Interviewer: The target is NAD(P)H-quinone oxidoreductase subunit I: MSKIIIDKDRCKGCGLCIEVCPKKVLFFDNDSVNVLGYHPVAAKEGCIACGFCATMCPDVVFTIYREEKGGK

The starting nanobody, numbered sequentially like the target, is: QVQLVESGGGVVQPGRSLRLSCAASGFTSKYYMEGWYRQAPGKQRELVASIIEYVNRINYADSVKGRFTISRDNSKNTMYLQMNSLKPEDTAVYYCAKTEVDDDYNVYDYWGQGTQVTVSS

A model of the two together, with the target as the first chain:
């Protein structure tokens, strides 16, 4: 099972992860504010665990697990 | 079928430069990420640099910022890593990698065989 873990407290709201996501499952959670004062990124269903968001994120917000091979 | 072929590794003194190449063959999807990773003995593999062409973005590990430059020649389907001001801690096996997402949203990872870079006095 593919899994995405989001550390919301690291997110500074840059939006790059949203831009690179092929399935467009990432969005800003406008109902919350993290400790840095930003609306953090959240995910809806449909992640394919491609890892693009984790690779490009400058703030290490994402951890991605892909079942077929074991993580990282 | 996609294949990745690295070249350019070697043994150099600290402060010198090397340029790695990664030639890719095969079909390229719209959504893909390319990069260089390295693994030193006894350590986990780490990302060195990555490029996502379809959004025109490049990312570097903090340990190599200002010293390494990733680039791409689309006409040759080849990715490069220019490594300047090399330090002993840069010693590792360097791998090029590509992750593609096809039209059915299947994810494919491709890795090169690895090329040894050794920085020693």
């Amino acid at each position: 099972m593919s899994k995405i873990i989001i550390d919301k407290d690291r997110c500074k709201g840059c939006g790059l992860c949203i831009e690179v996501c092929p399935k467009k499952v990432l969005f800003f959670d406008n109902d919350s504010v993290n400790v840095l004062g930003y609306h953090p990124v959240a995910a809806k269903e449909g992640c394919i665990a491609c890892g693009f968001c984790a690779t490009m994120c400058p703030d290490v917000v994402f951890t991605i697990y892909r079942e077929e091979k074991g993580g990282k | 079928q996609v294949q990745l072929v690295e070249s350019g590794g070697g043994v150099v003194q600290p402060g010198r430069s090397l340029r790695l190449s990664c030639a890719a063959s095969g079909f390229t999807s719209k959504y893909y990420m390319e990069g260089w990773y390295r693994q030193a003995p006894g350590k986990q593999r780490e990302l060195v640099a990555s490029i996502i062409e379809y959004v025109n973005r490049i990312n570097y590990a903090d340990s190599v910022k200002g010293r390494f430059t990733i680039s791409r020649d689309n006409s040759k389907n080849t990715m490069y890593l220019q490594m300047n001001s090399l330090k002993p801690e840069d010693t590792a096996v360097y791998y090029c990698a590509k992750t593609e997402v096809d039209d059915d949203y299947n994810v494919y990872d491709y890795w090169g065989q690895g090329t040894q870079v050794t920085v020693s006095s």

Designer: Every structure and effect on binding here comes from computation, not measurement.

Interviewer: What does Asn59Leu/Asp109Trp do to the nanobody?

Designer: It ranks lower than the start, which remains our reference. Asn59 hydrogen-bonds to the backbone of target Thr55, and Asp109 forms a salt bridge with target Arg66. Neither replacement offers the same chemistry, and the variant cannot be placed reliably.

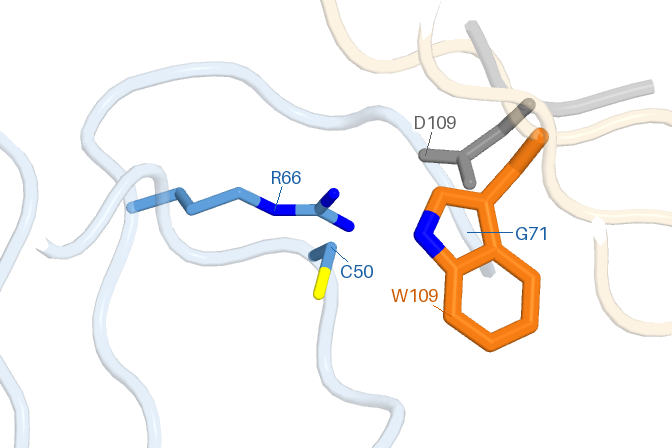
Asp109Trp near target Cys50, Arg66 and Gly71, with the old side chain gray, the new orange and target residues blue. Each close-up shows one of several predicted models, with close polar atoms joined by dashes; the text goes by what most predictions agree on, which may be fewer bonds.

Interviewer: And Tyr31Leu/Thr99Phe?

Designer: It ranks about level, so the reference stays. Position 31 lets go of target Pro22, while position 99 trades target Phe52 for Ala49 and Cys50. The binder shifts, and gains elsewhere may offset the losses.

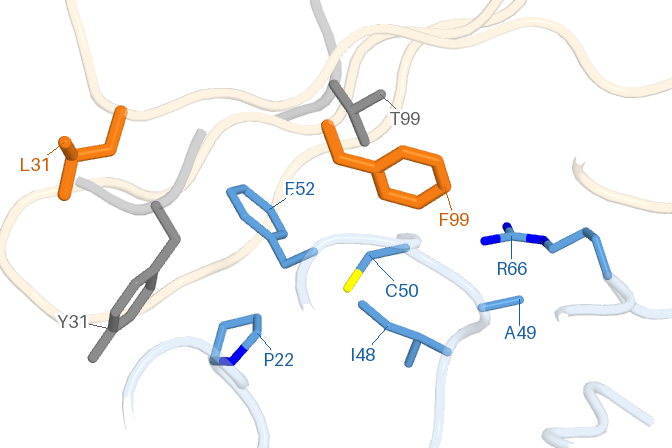
Tyr31Leu/Thr99Phe with target Pro22, Ala49, Cys50 and Phe52.

Interviewer: How about Tyr32His/Thr99Glu/Val107Ala?

Designer: This ranks lower, with an uncertain binding mode. Glutamate brings charge where Thr99 meets target Phe52, and alanine shortens a side chain resting against target Ile48, Cys50 and Arg66. Either could hurt, as could changing Tyr32.

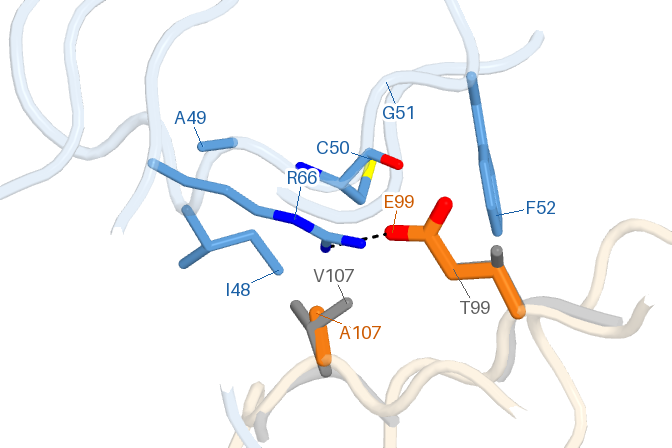
Thr99Glu/Val107Ala with target Ile48, Cys50, Phe52 and Arg66.

Interviewer: What about Asp109Ser alone?

Designer: The ranking hardly moves, and aspartate stays. Serine only grazes target Arg66, suggesting the salt bridge is dispensable in this design.

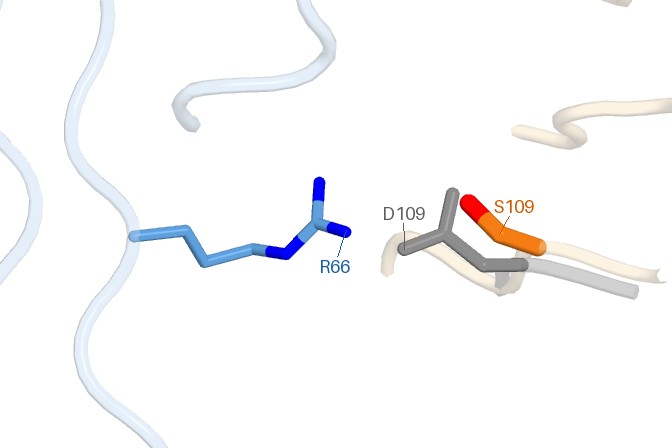
Asp109Ser beside target Arg66.

Interviewer: And Ile52Met/Tyr54Phe/Val107Pro?

Designer: It is predicted to bind more weakly. The binder moves, positions 52 and 54 both lose target Val20, and Pro107 keeps only target Ile48 among valine's partners. Loosening both patches probably matters, though no single mutation can be blamed.

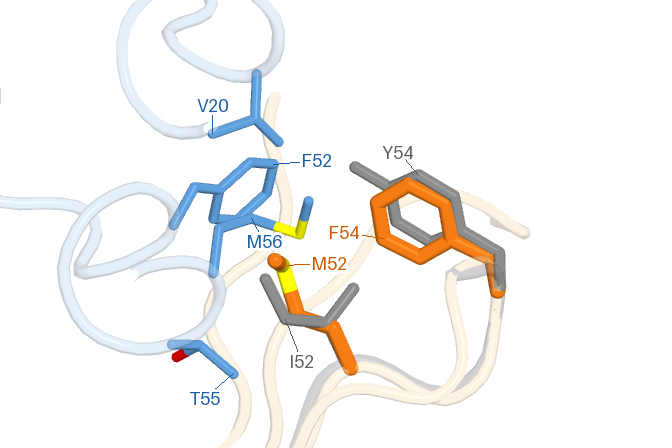
Ile52Met/Tyr54Phe with target Val20, Phe52, Thr55 and Met56, the old binder laid onto the new pose.

Interviewer: What happens with Met33Arg?

Designer: It ranks higher and becomes the reference. Arginine keeps methionine's contacts with target Phe52 and Thr55, adding hydrogen bonds to Thr55 and the target's Gly51 backbone. Its long stem and polar tip seem to suit this site despite the nearby positive charge of target Arg66. Binder Tyr108 and Asp109 also gain contacts with the target's tail, at Lys69 and Glu68.

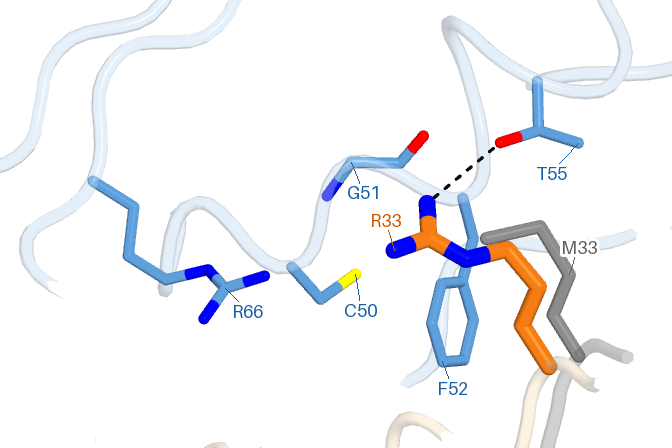
Met33Arg with target Gly51, Phe52, Thr55 and Arg66.

Interviewer: How does Phe27Trp/Tyr32Ala/Tyr54Phe compare?

Designer: It ranks lower than the new reference. Position 27 stays disengaged, and position 32 still brushes target Phe52. Phe54 retains ring contacts with target Val20 and Phe52, but loses tyrosine's hydrogen bond to the Val20 backbone. The new tail contacts also go.

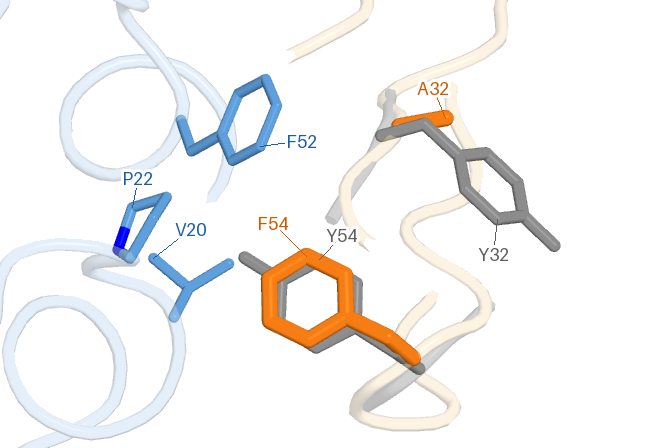
Tyr32Ala/Tyr54Phe with target Val20, Pro22 and Phe52.

Interviewer: And just Phe27Trp/Tyr54Phe?

Designer: Predicted binding is again weaker, so the drop does not require Tyr32Ala. Trp27 has no steady partner, making the missing Tyr54 hydroxyl the likelier cause. Binder Val101 also loses target Pro22.

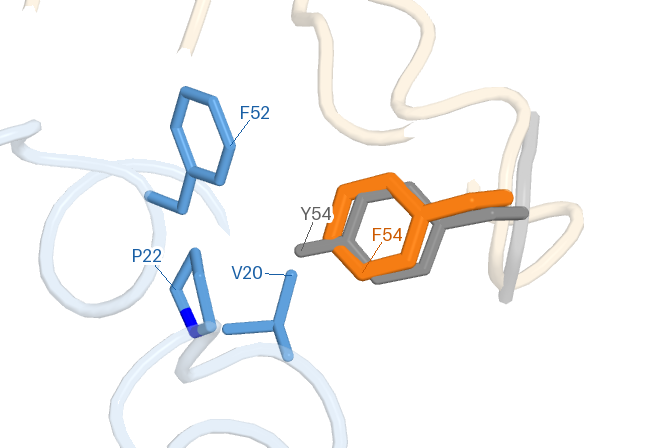
Tyr54Phe with target Val20, Pro22 and Phe52.

Interviewer: What does Tyr32Ile/Asp109Phe do?

Designer: It ranks far lower, and no dependable pose emerges. Tyr32 makes little contact, but Asp109 now pairs with target Arg66 and forms backbone hydrogen bonds with target Lys69 and Gly71. A bulky hydrophobic ring may fit poorly in such polar surroundings.

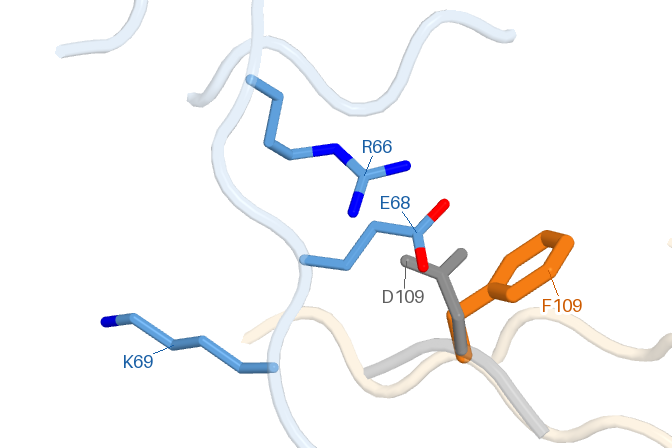
Asp109Phe laid onto the earlier pose, with target Arg66, Glu68 and Lys69.

Interviewer: And Tyr105His/Asp109Asn?

Designer: This is predicted to bind far more weakly, and its placement is unresolved. Tyr105 lies against target Pro22, Lys23 and Ile48, which histidine's smaller ring may cover less well. Asparagine also removes the charge facing target Arg66, so the effects cannot be separated.

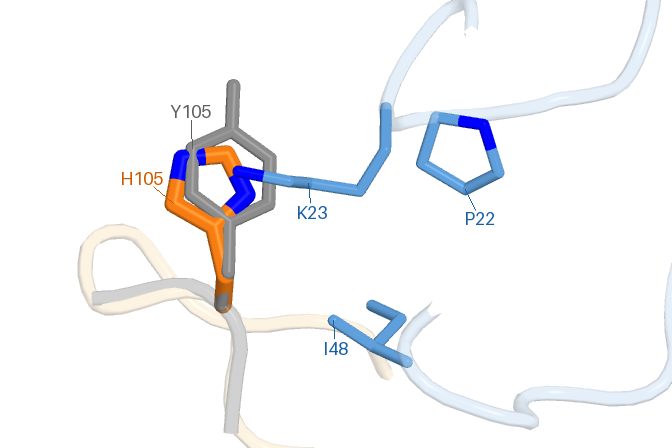
Tyr105His with target Pro22, Lys23 and Ile48.

Interviewer: How does Tyr54Met fare?

Designer: It ranks far lower, without a convincing pose. Methionine offers neither the ring against target Val20 and Phe52 nor the hydroxyl. Together with the phenylalanine variants, this suggests both features count.

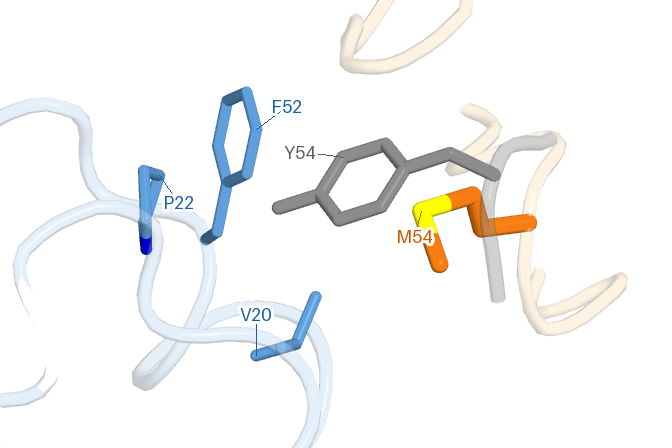
Tyr54Met with target Val20, Pro22 and Phe52.

Interviewer: What about Glu53Asp/Asn59Asp/Thr99Ile?

Designer: It is predicted to bind more tightly, and all three mutations join the reference. Ile99 keeps the contact with target Phe52, and may suit that ring better than polar threonine. Position 59 gives up its hydrogen bond to the target's Thr55 backbone, while binder Arg57 gains bonds to the backbones of target Thr55 and Met56. Binder Arg33 loses its bond to target Gly51, and position 53 has no steady contact either way. The credit belongs to the set.

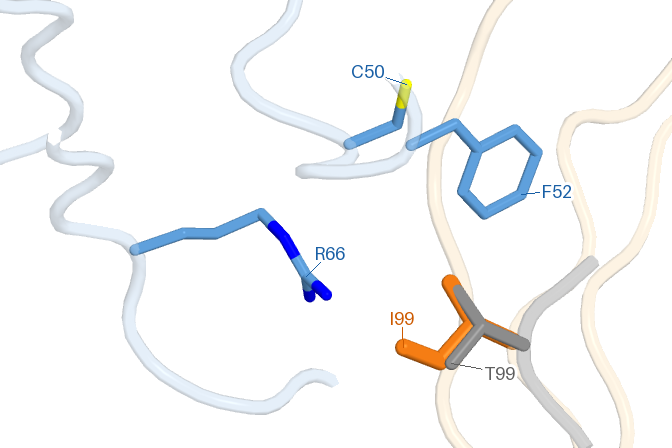
Thr99Ile with target Cys50, Phe52 and Arg66.

Interviewer: And Tyr32Ala by itself?

Designer: It ranks about the same and is not kept. Both side chains only skim target Phe52, so this ring seems to contribute little. Binder Trp111 loses a hydrogen bond to target Glu68 at no evident cost.

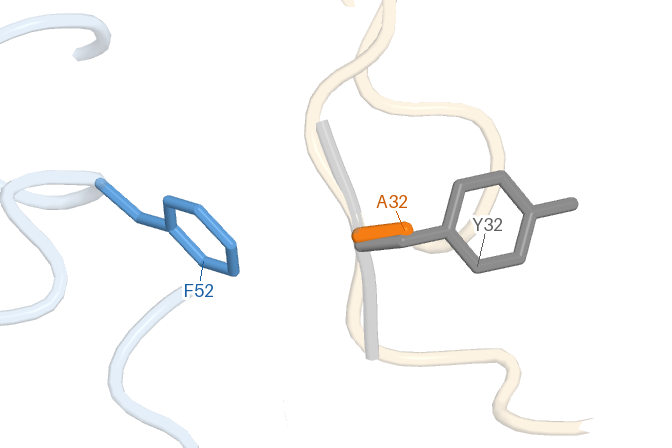
Tyr32Ala beside target Phe52.

Interviewer: What comes of Val107Lys/Asp109Ser?

Designer: It ranks far lower, with no trustworthy arrangement. Lysine puts positive charge where valine meets target Ile48, Cys50 and Arg66, while serine removes that arginine's acidic partner. Asp109Ser was tolerated earlier, which points toward lysine, although the reference has since changed.

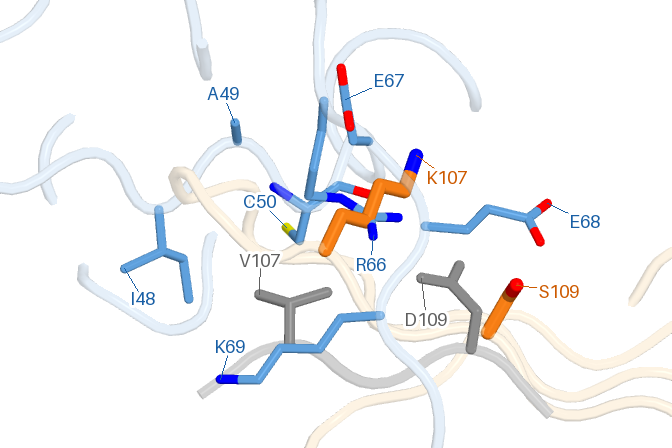
Val107Lys/Asp109Ser laid onto the earlier pose, with target Ile48, Cys50, Arg66 and Lys69.

Interviewer: And Tyr31Val/Val107Phe/Tyr108His?

Designer: Predicted binding is far weaker, and the pose is uncertain. Smaller residues replace Tyr31, against target Pro22, and Tyr108, against target Lys69, Gly71 and Lys72. Phenylalanine may also crowd valine's site. Any of these could contribute.

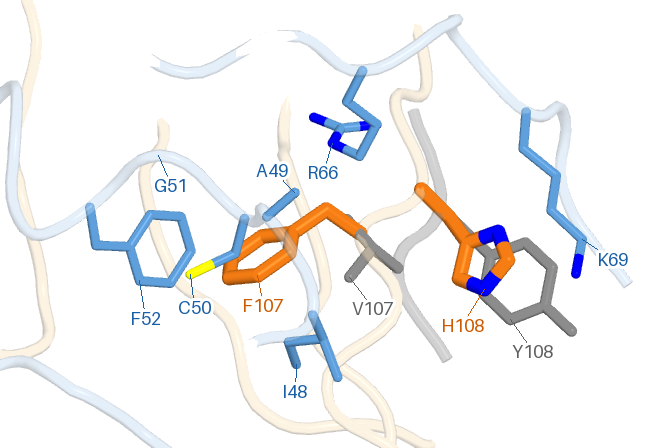
Val107Phe/Tyr108His laid onto the earlier pose, with target Ile48, Cys50, Arg66 and Lys69.

Interviewer: What does Val55Thr do?

Designer: It ranks far lower. Valine touches target Val20 and Met56, whereas threonine keeps only Val20, and binder Arg57 loses its hydrogen bonds to the target backbone. The side chains are similar in size, so the likely problem is a hydroxyl replacing a methyl group on a hydrophobic patch.

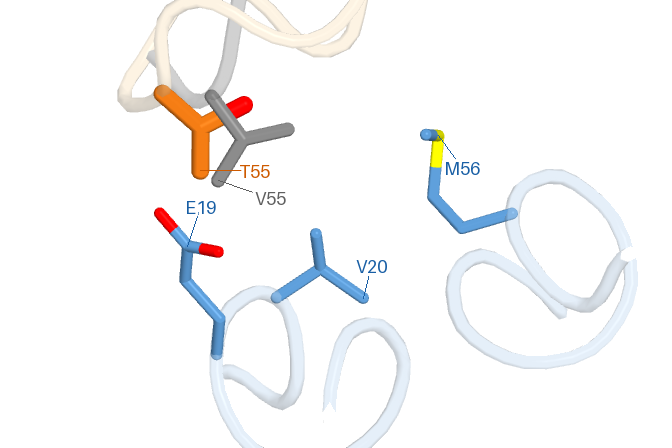
Val55Thr with target Glu19, Val20 and Met56.

Interviewer: How about Tyr32Val/Tyr54Lys/Tyr108Lys?

Designer: It is predicted to bind far more weakly and cannot be positioned with confidence. Lys54 replaces the ring against target Val20 and Phe52 with a charged chain, and Lys108 may be repelled by target Lys69 and Lys72.

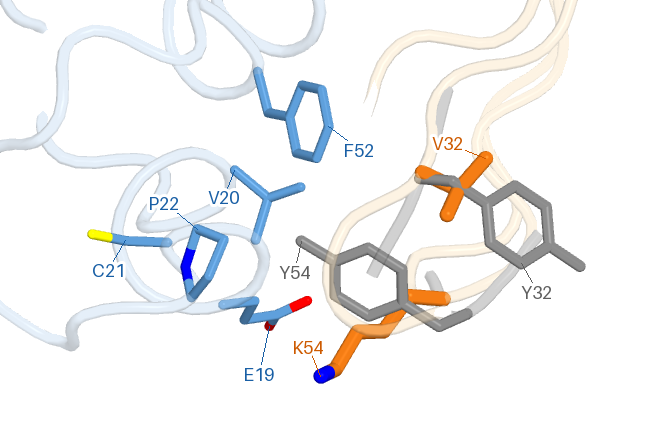
Tyr32Val/Tyr54Lys laid onto the earlier pose, with target Val20, Pro22 and Phe52.

Interviewer: And Phe27Trp/Glu100Met?

Designer: This ranks higher, and both mutations are kept. Where Phe27 had no steady partner, Trp27 rests against target Lys72 and hydrogen-bonds to its backbone. Binder Gln1 and Tyr110 gain bonds to the backbones of target Lys72 and Gly71, though binder Val101 loses target Pro22. Position 100 makes no lasting target contact, so contacts do not explain its role. Trp27 was disengaged in earlier variants, suggesting its fit depends on Met100 or other sequence differences.

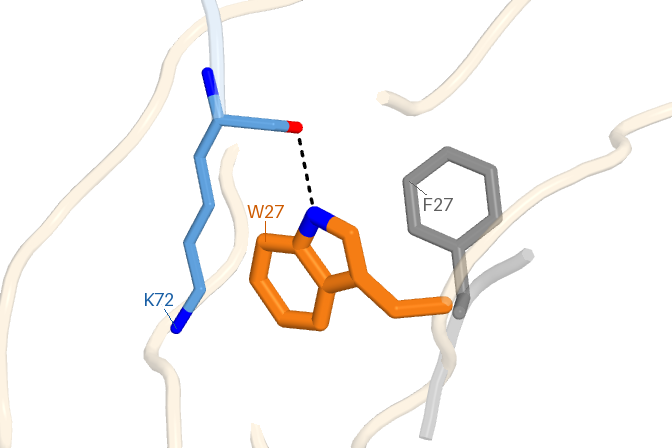
Phe27Trp beside target Lys72.

Interviewer: Which design is best overall?

Designer: The one carrying Phe27Trp/Met33Arg/Glu53Asp/Asn59Asp/Thr99Ile/Glu100Met, which ranks far higher than the start and has a confidently predicted interface: QVQLVESGGGVVQPGRSLRLSCAASGWTSKYYREGWYRQAPGKQRELVASIIDYVNRIDYADSVKGRFTISRDNSKNTMYLQMNSLKPEDTAVYYCAKIMVDDDYNVYDYWGQGTQVTVSS

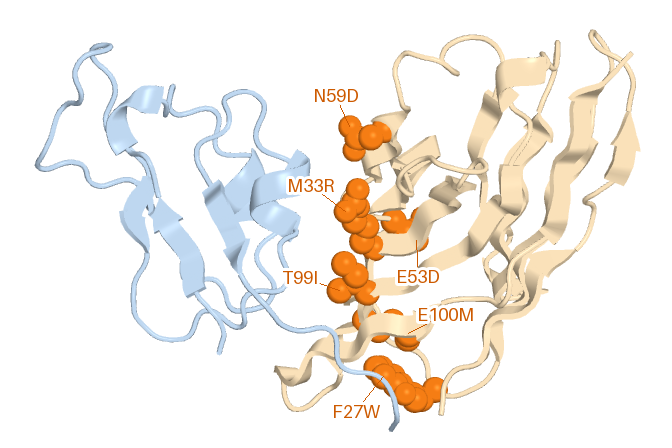
The final complex, target pale blue and binder pale orange, with side chains that differ from the start as orange spheres.

Interviewer: What does this target want from a binder?

Designer: The predictions favor hydrophobic cover over target Val20, Phe52 and Met56, supplied by binder Ile52, Val55, Ile99 and Val101. Alongside it, they favor side chains that both pack and hydrogen-bond: binder Tyr54, Arg33 and Arg57. Aromatic Tyr31 and Tyr105 cover target Pro22, and compact Val107 sits by target Ile48 and Cys50. The target's tail, from Arg66 to Lys72, is held by the binder's acidic Asp102 and Asp109, its aromatic Trp27 and Tyr108, and backbone hydrogen bonds.

They argue against replacing binder Tyr54 or making position 55 polar. Less certainly, since those mutations came in combinations, they disfavor charge at 99, charge or a different size at 107, losing tyrosine at 105 or 108, and large aromatics at 109.